The starting design was a 64-residue minibinder directed against a GLPGLI family protein from Chitinophagaceae.

Target sequence: MKQFLTILFIISHLTSSAQKYSLVIKDSAIINFMQWLFQNDSSFKSVKQVNNKIVRFHSDNFIYTDSSVLNTDRFSQNIFRKENNLNEYFNAGDANYFAQQINQQFTDKWQLSIKRVMLLDSIKLINNRVDNVVYSYSLPLFSVDNKYTIIIEAFFCGLVCGGGEYNLYERGIDNTWKRIKSFNKWAE

Starting design: MDVLDELLSNPKHREAFQRIFRENKTKRDARQAIVDYLQENGQSEEHAIAISQYPVDDIRRAAA

In silico complex, binder last:
Amino acid sequence: MKQFLTILFIISHLTSSAQKYSLVIKDSAIINFMQWLFQNDSSFKSVKQVNNKIVRFHSDNFIYTDSSVLNTDRFSQNIFRKENNLNEYFNAGDANYFAQQINQQFTDKWQLSIKRVMLLDSIKLINNRVDNVVYSYSLPLFSVDNKYTIIIEAFFCGLVCGGGEYNLYERGIDNTWKRIKSFNKWAE
Amino acid sequence: MDVLDELLSNPKHREAFQRIFRENKTKRDARQAIVDYLQENGQSEEHAIAISQYPVDDIRRAAA
């Protein structure tokens, strides 16, 4: 009896440690969001090629502070900048939870199987450009109440060609989402 | 450690990027100078691609 219970505990512990992306967010939540995103509401139409390397957030993205004290040049990618107007959705608890999610991310590679999307291990250039646009994504980060998701969505067309944005999604019914804000945009 | 942090841990590259941002006032000119630097200073195509995916403002902040 004791050995059977010990073996069951060990097996259960091993299966729970089989998470691929995060110690904080269940893989199913990440996979379900990414599948929805590729099927329904990406910032980019007709995504065919995705960089297999997961885009990382910076730790400075989630410093929660009074926006009146932020130096815009230094904190240009912080999500709590006044112009982003995200305080109606998030508080300091959400900021800490986002930071936990990025600190506990333990893979840099996608392990997704999405119809008609090819994950690229390498990007090939001709004259510093790609033949087809390559898209890149961060992990989706979830709010404490599980109502909102933030993700970086980016594109690469060459060494001096690319851009992206941060997108805020609101959870709907039945694993649906609605993009309600785009912010921290760049294009070069 | 990501590729940008690894690159900038070398003081030669950090100082070169600081100079690039002082000498190039537009994001496009800075981007071009960064690409030229990487290609002339022993960085693989893979590393140049990885660095080029960062927003210019993120590279500037990291190099500061």

The binder lay against a largely nonpolar, loop-rich surface. From its third helix, Arg31 and Val35 met the target's Val160, with Val35 also reaching Leu159. Arg31 formed a salt bridge with the target's Glu188, and Gln39 a hydrogen bond with its Asn128. The fourth helix set Ile49 against the target's Ile123, Leu125 and Phe156, while Ser52 bonded to the backbone of Leu159. Further along the binder, Pro55 rested on Trp186 and the backbone of Val56 bonded to Glu188.

All structures and binding outcomes described here were computed rather than measured. Each variant was made from, and compared with, the best design so far, termed the template.

The replacement H47T, in the fourth helix, improved predicted binding and was carried forward. Neither histidine nor threonine kept a steady contact with the target, so the contacts did not explain the gain.

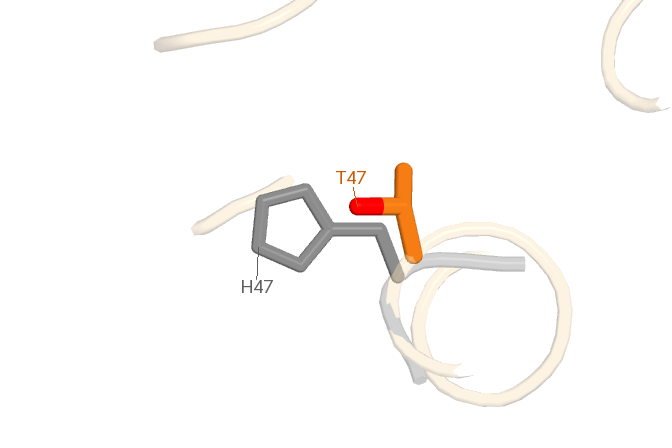
H47T, with no target residue near enough to draw; close-ups show the old side chain in gray, the new in orange and target residues in blue. Only one of the repeated predictions is pictured each time, with dashes for its possible hydrogen bonds; the description keeps to bonds found in a majority of the models.

With A48Q, in the same helix, predicted binding was unchanged, and the template stayed as it was. Glutamine touched the target's Leu159 just as alanine had, suggesting room for a longer side chain but little benefit from it alone.

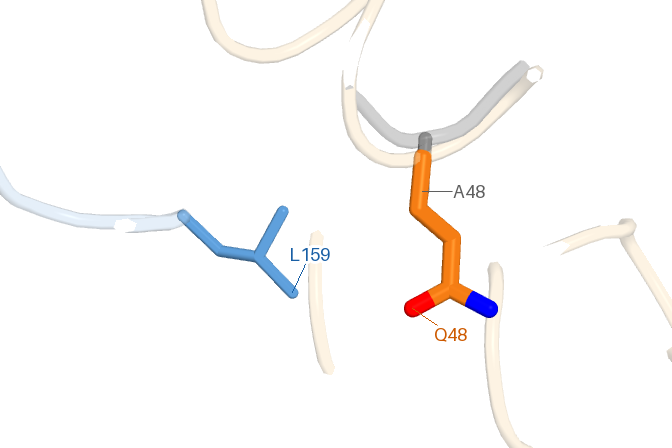
A48Q beside the target's Leu159.

The fourth-helix pair I49T+Q53Y produced a large predicted loss. The smaller, polar Thr49 kept the target's Phe156 but no longer reached Ile123 or Leu125. Tyr53 retained glutamine's contact with Phe156 and hydrogen bond to Asn51, and added a bond to Ser136. Elsewhere, the binder's Ser52 lost its bond to Leu159, and Arg61 lost one it made to Ser76 in the template. Poorer coverage of the nonpolar patch was a plausible cause, although the replacements were not separated.

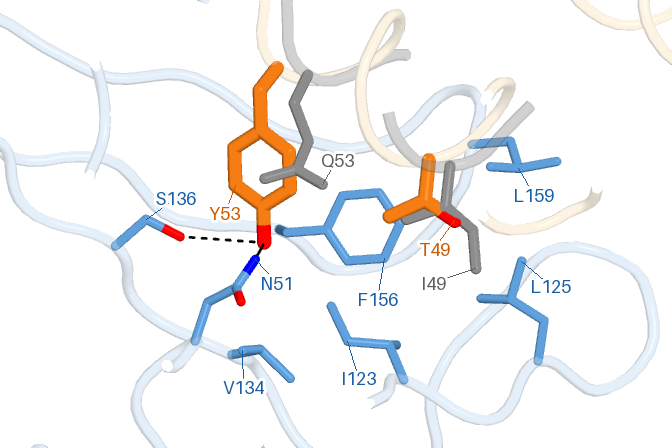
I49T+Q53Y among target residues including Asn51, Ile123, Leu125, Ser136 and Phe156.

K27Y+E45Q, spanning the third and fourth helices, was expected to reduce affinity greatly. Binder residue 27 only grazed the target's Glu188 before and after, and Gln45 lay against Leu125 as glutamate had. Both replacements removed a charge, which may have mattered, but the contacts offered no explanation.

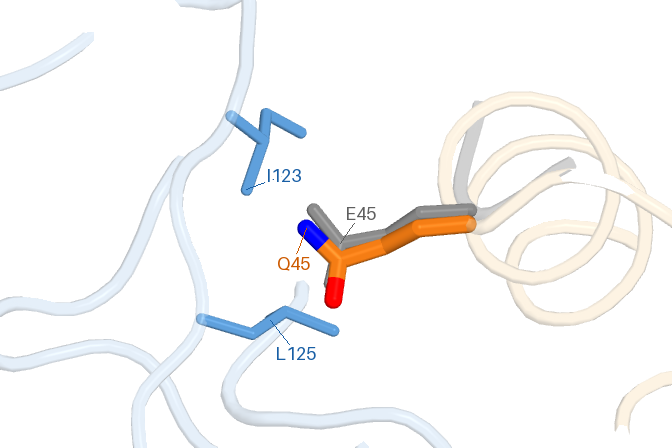
E45Q near the target's Ile123 and Leu125.

Predicted binding was weaker with V35I, in the third helix. Isoleucine still met the target's Leu159 and Val160, and the binder's Arg31 gained packing against Glu188, but Ser52 lost its hydrogen bond to Leu159. The extra methylene group may have shifted a closely fitted loop.

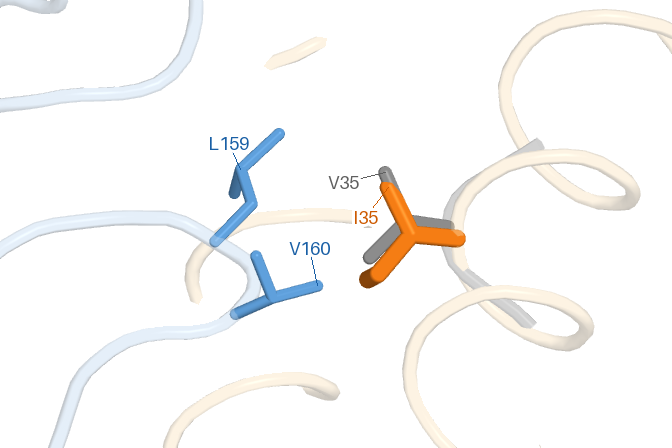
V35I against the target's Leu159 and Val160.

A48Q+Q53M was superior by the score and became the template. Gln48 again touched the target's Leu159, while Met53 gave up glutamine's hydrogen bond to Asn51 and stayed against Phe156. Because A48Q alone had been neutral, the gain probably came from methionine or from the combination. A flexible, nonpolar side chain may suit the aromatic ring better than an amide does.

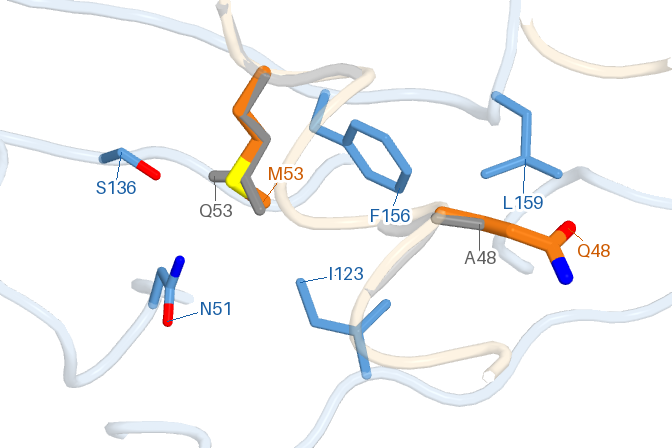
A48Q+Q53M with target residues including Asn51, Phe156 and Leu159.

Y54K+R61Y, in the loop after the fourth helix and in the fifth helix respectively, gave a predicted gain, and both replacements were kept. Binder residue 54 remained at the fringe of the target's Glu188. Arg61 had touched the target's Arg74 and bonded to Ser76, whereas Tyr61 settled against its His58, Asp60 and Phe75 and bonded to Asp60. The binder's Asp58 also came to rest on Phe75. Tyrosine offers a ring for aromatic neighbours and a hydroxyl for a carboxylate, making it the likelier contributor, though it was not tested alone.

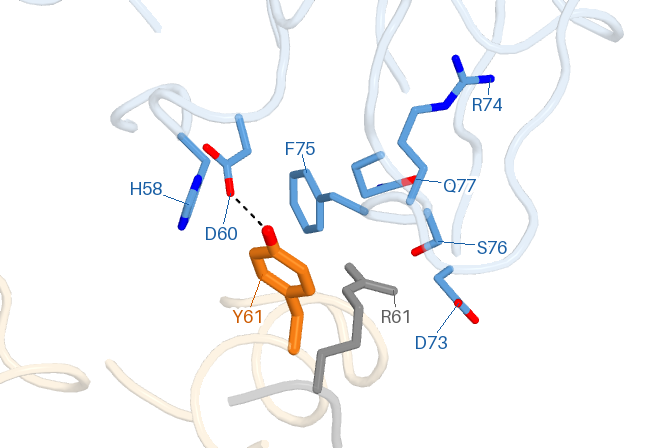
R61Y among target residues including His58, Asp60, Arg74, Phe75 and Ser76.

V35A sharply reduced predicted binding. Alanine lost the target's Leu159 and scarcely reached Val160, and the binder's Gln48 and Ser52 lost their packing and hydrogen bond, respectively, to Leu159. Valine thus appeared to hold this loop where neighbouring binder residues could engage it.

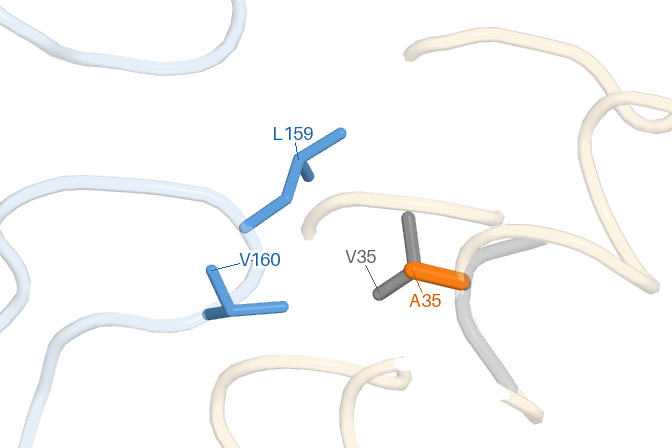
V35A facing the target's Leu159 and Val160.

Q32E, in the third helix, made no appreciable difference to predicted binding and was not adopted. Both side chains merely brushed the target's Val160, consistent with a peripheral site that tolerated a charge.

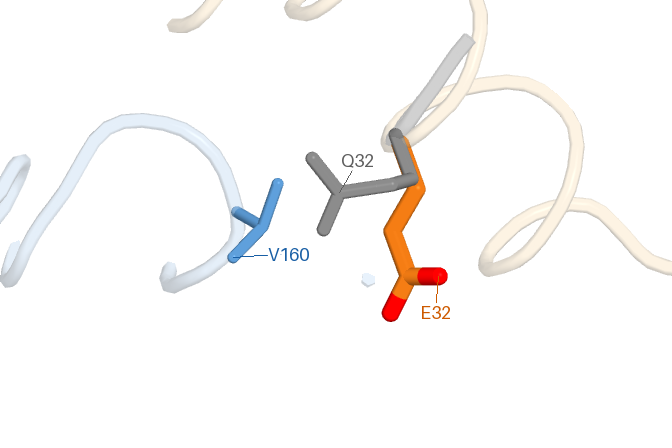
Q32E near the target's Val160.

The variant V35A+Y61N was far inferior by the score. Ala35 again withdrew from the target's Leu159, with the same losses at the binder's Gln48 and Ser52. Asn61 exchanged tyrosine's contacts with His58, Asp60 and Phe75 for contact with Arg74 and a bond to the backbone of Asp73, and the binder's Val56 lost its bond to Glu188. Since V35A alone had caused a large predicted loss, the cost of Y61N could not be judged.

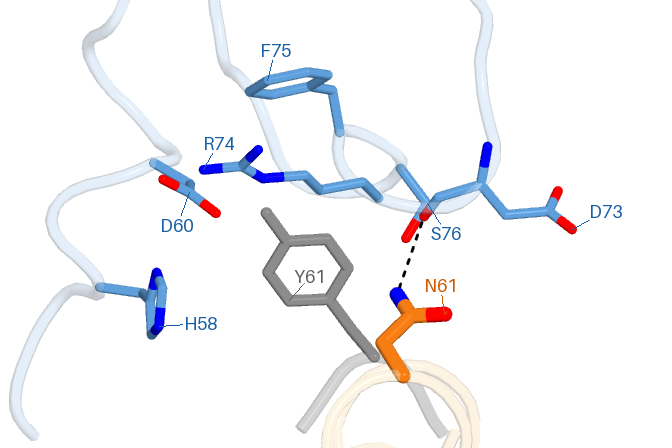
Y61N among target residues including His58, Asp60, Asp73, Arg74 and Phe75.

For I49W+Y61N, predicted binding was much weaker. The binder could not be placed reliably on the target, so no new contacts could be assigned. Tryptophan may have been too bulky for isoleucine's place against the target's Ile123, Leu125 and Phe156, but the removal of Tyr61 could also have contributed.

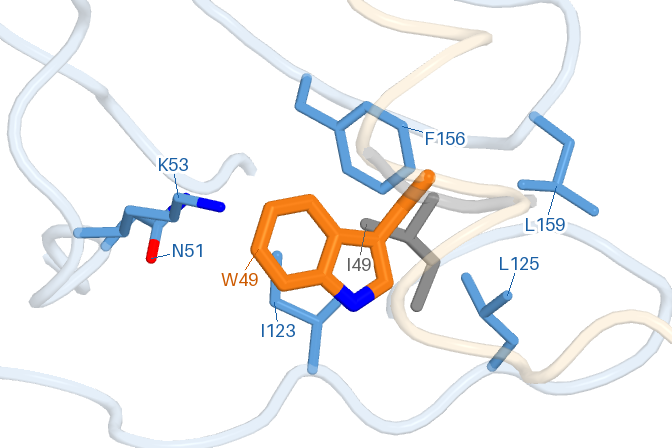
I49W with target residues including Ile123, Leu125 and Phe156.

V35I+V56I was expected to reduce affinity. Ile35 kept the target's Leu159 but not Val160, and the binder's Gln48 packing and Ser52 bond to Leu159 disappeared. In the fifth helix, Ile56 made only glancing contact with Glu188, without valine's backbone hydrogen bond. V35I had already been unfavourable on an earlier template, so the share due to V56I was uncertain.

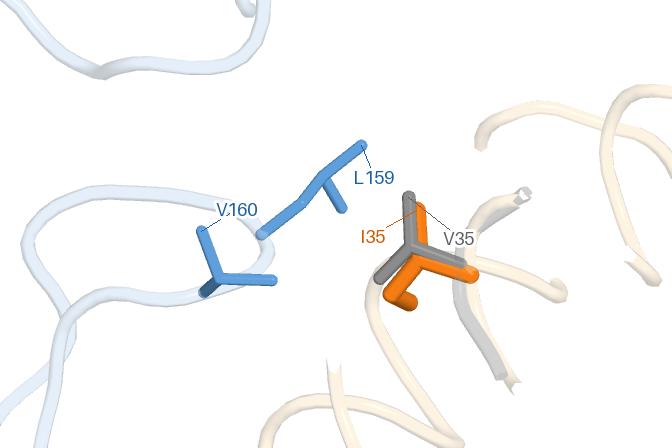
V35I beside the target's Leu159 and Val160.

I49L+V56I led to a predicted loss. Leu49 preserved contact with the target's Ile123, Leu125 and Phe156, whereas Ile56 again lacked the hydrogen bond to Glu188. The recurrence suggested that even a slightly larger residue 56 displaced the backbone, although a poorer fit of leucine could not be excluded.

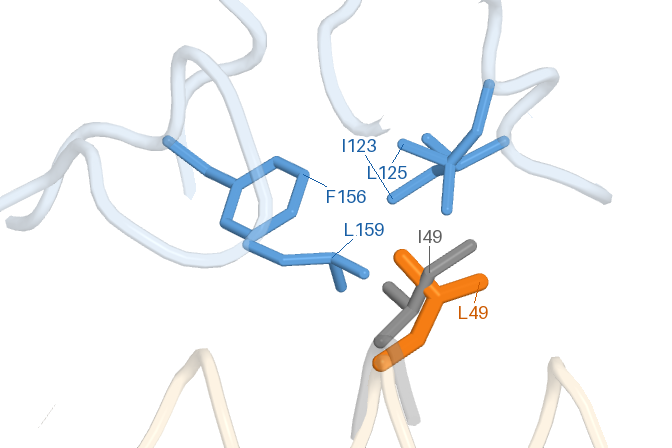
I49L against the target's Ile123, Leu125, Phe156 and Leu159.

Predicted binding was reduced by S52L+D58I, in the fourth and fifth helices. Leu52 still touched the target's Leu159 but had no hydroxyl to bond to its backbone, and Ile58 lay against Gln77 instead of Phe75. The binder's Tyr61 also parted from Asp60, and Arg31 from Val160. The added nonpolar bulk apparently did not repay the lost hydrogen bonds, though neither replacement was isolated.

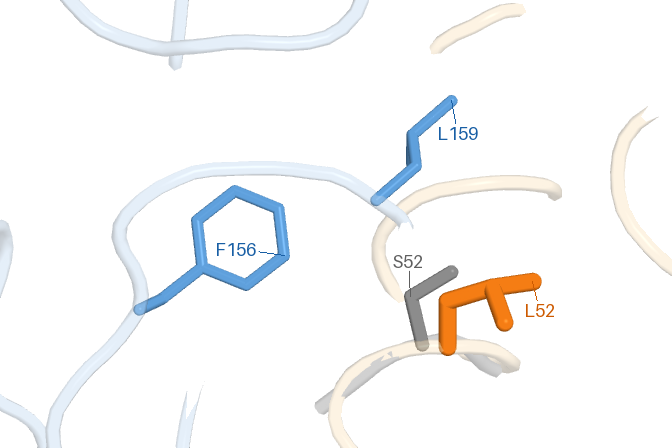
S52L near the target's Phe156 and Leu159.

The loop replacement P55H was expected to reduce affinity substantially. Histidine kept contact with the target's Trp186 and added a hydrogen bond to Gln77, and the binder's Asp57 reached Ser76. However, the adjacent Val56 lost both its packing and its bond to Glu188. Proline's rigid ring probably held the backbone in position for that interaction.

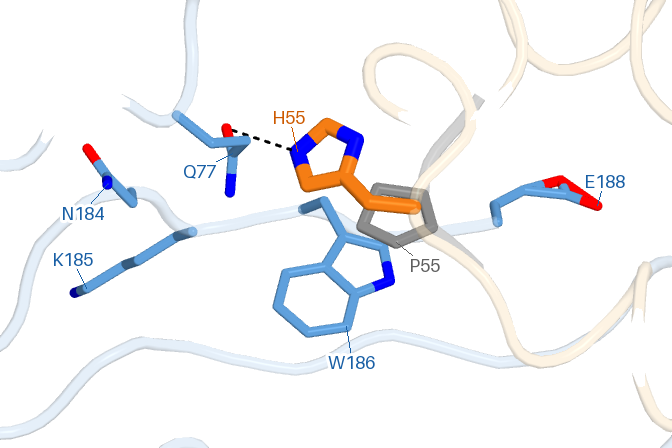
P55H among target residues including Gln77, Trp186 and Glu188.

V35L was inferior by the score. Leucine touched the target's Leu159 but not Val160, while the binder's Gln39 lost its bond to Asn128 and Gln48 its contact with Leu159. Together with the alanine and isoleucine variants, this suggested a site closely matched to valine in size and shape.

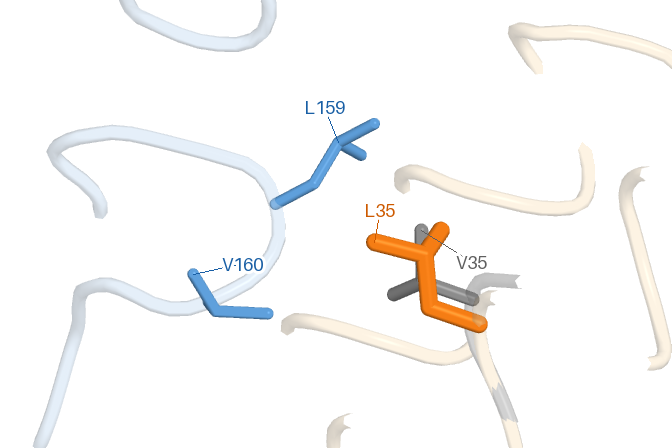
V35L next to the target's Leu159 and Val160.

With E45K+E46G, in the fourth helix, predicted binding was far weaker. Lys45 lost glutamate's contact with the target's Leu125, and binder residue 46 had no steady partner in either form. More distantly, the binder's Val56 separated from Glu188 and Asp58 from Phe75. Reversing a charge near the target's Lys53, or loosening the helix with glycine, might each have been responsible.

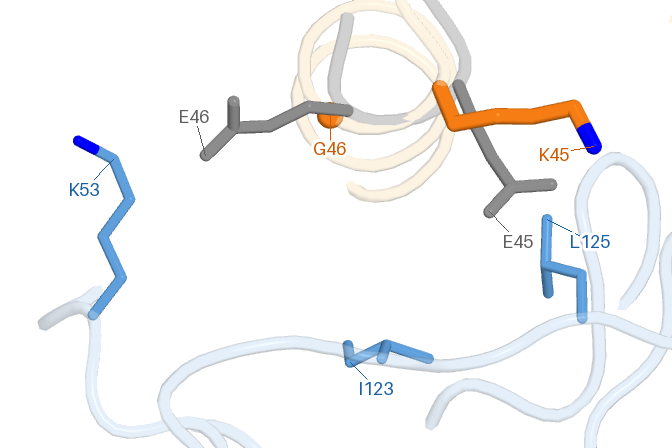
E45K+E46G near the target's Lys53, Ile123 and Leu125.

The best design overall carried H47T+A48Q+Q53M+Y54K+R61Y. Its predicted binding was far stronger than that of the starting design, and its interface was modelled with confidence.

Final design: MDVLDELLSNPKHREAFQRIFRENKTKRDARQAIVDYLQENGQSEETQIAISMKPVDDIRYAAA

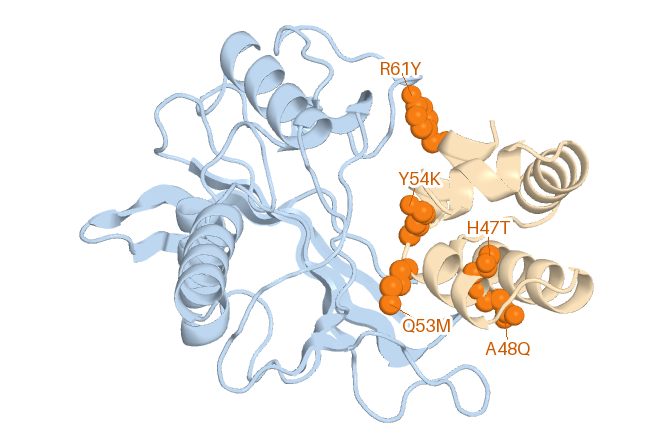
The final complex, with the target in pale blue, the binder in pale orange and the side chains that differ from the start as orange spheres.

The predictions favoured a closely fitted nonpolar centre bordered by hydrogen bonds. At the target's Leu159 and Val160, they preferred valine at binder position 35, with the hydroxyl of Ser52 bonding to the target backbone. The patch formed by Ile123, Leu125 and Phe156 was best served by Ile49 and a flexible, nonpolar Met53. Pro55 and Val56 suited the target's Trp186 and Glu188, and an aromatic hydrogen-bond donor, Tyr61, suited its His58, Asp60 and Phe75. The binder's Arg31 and Gln39 supplied polar links to Glu188 and Asn128 but were never varied.

The clearest changes to avoid were shrinking or enlarging residue 35 and putting histidine in place of Pro55. Replacements of Glu45, Ile49, Ser52, Val56 and Tyr61 also accompanied predicted losses, though only in pairs. New contacts, including the extra packing of Arg31 against Glu188 seen in several weaker variants, did not make up for predicted losses when the binder's backbone-mediated bonds to Leu159 or Glu188 were broken.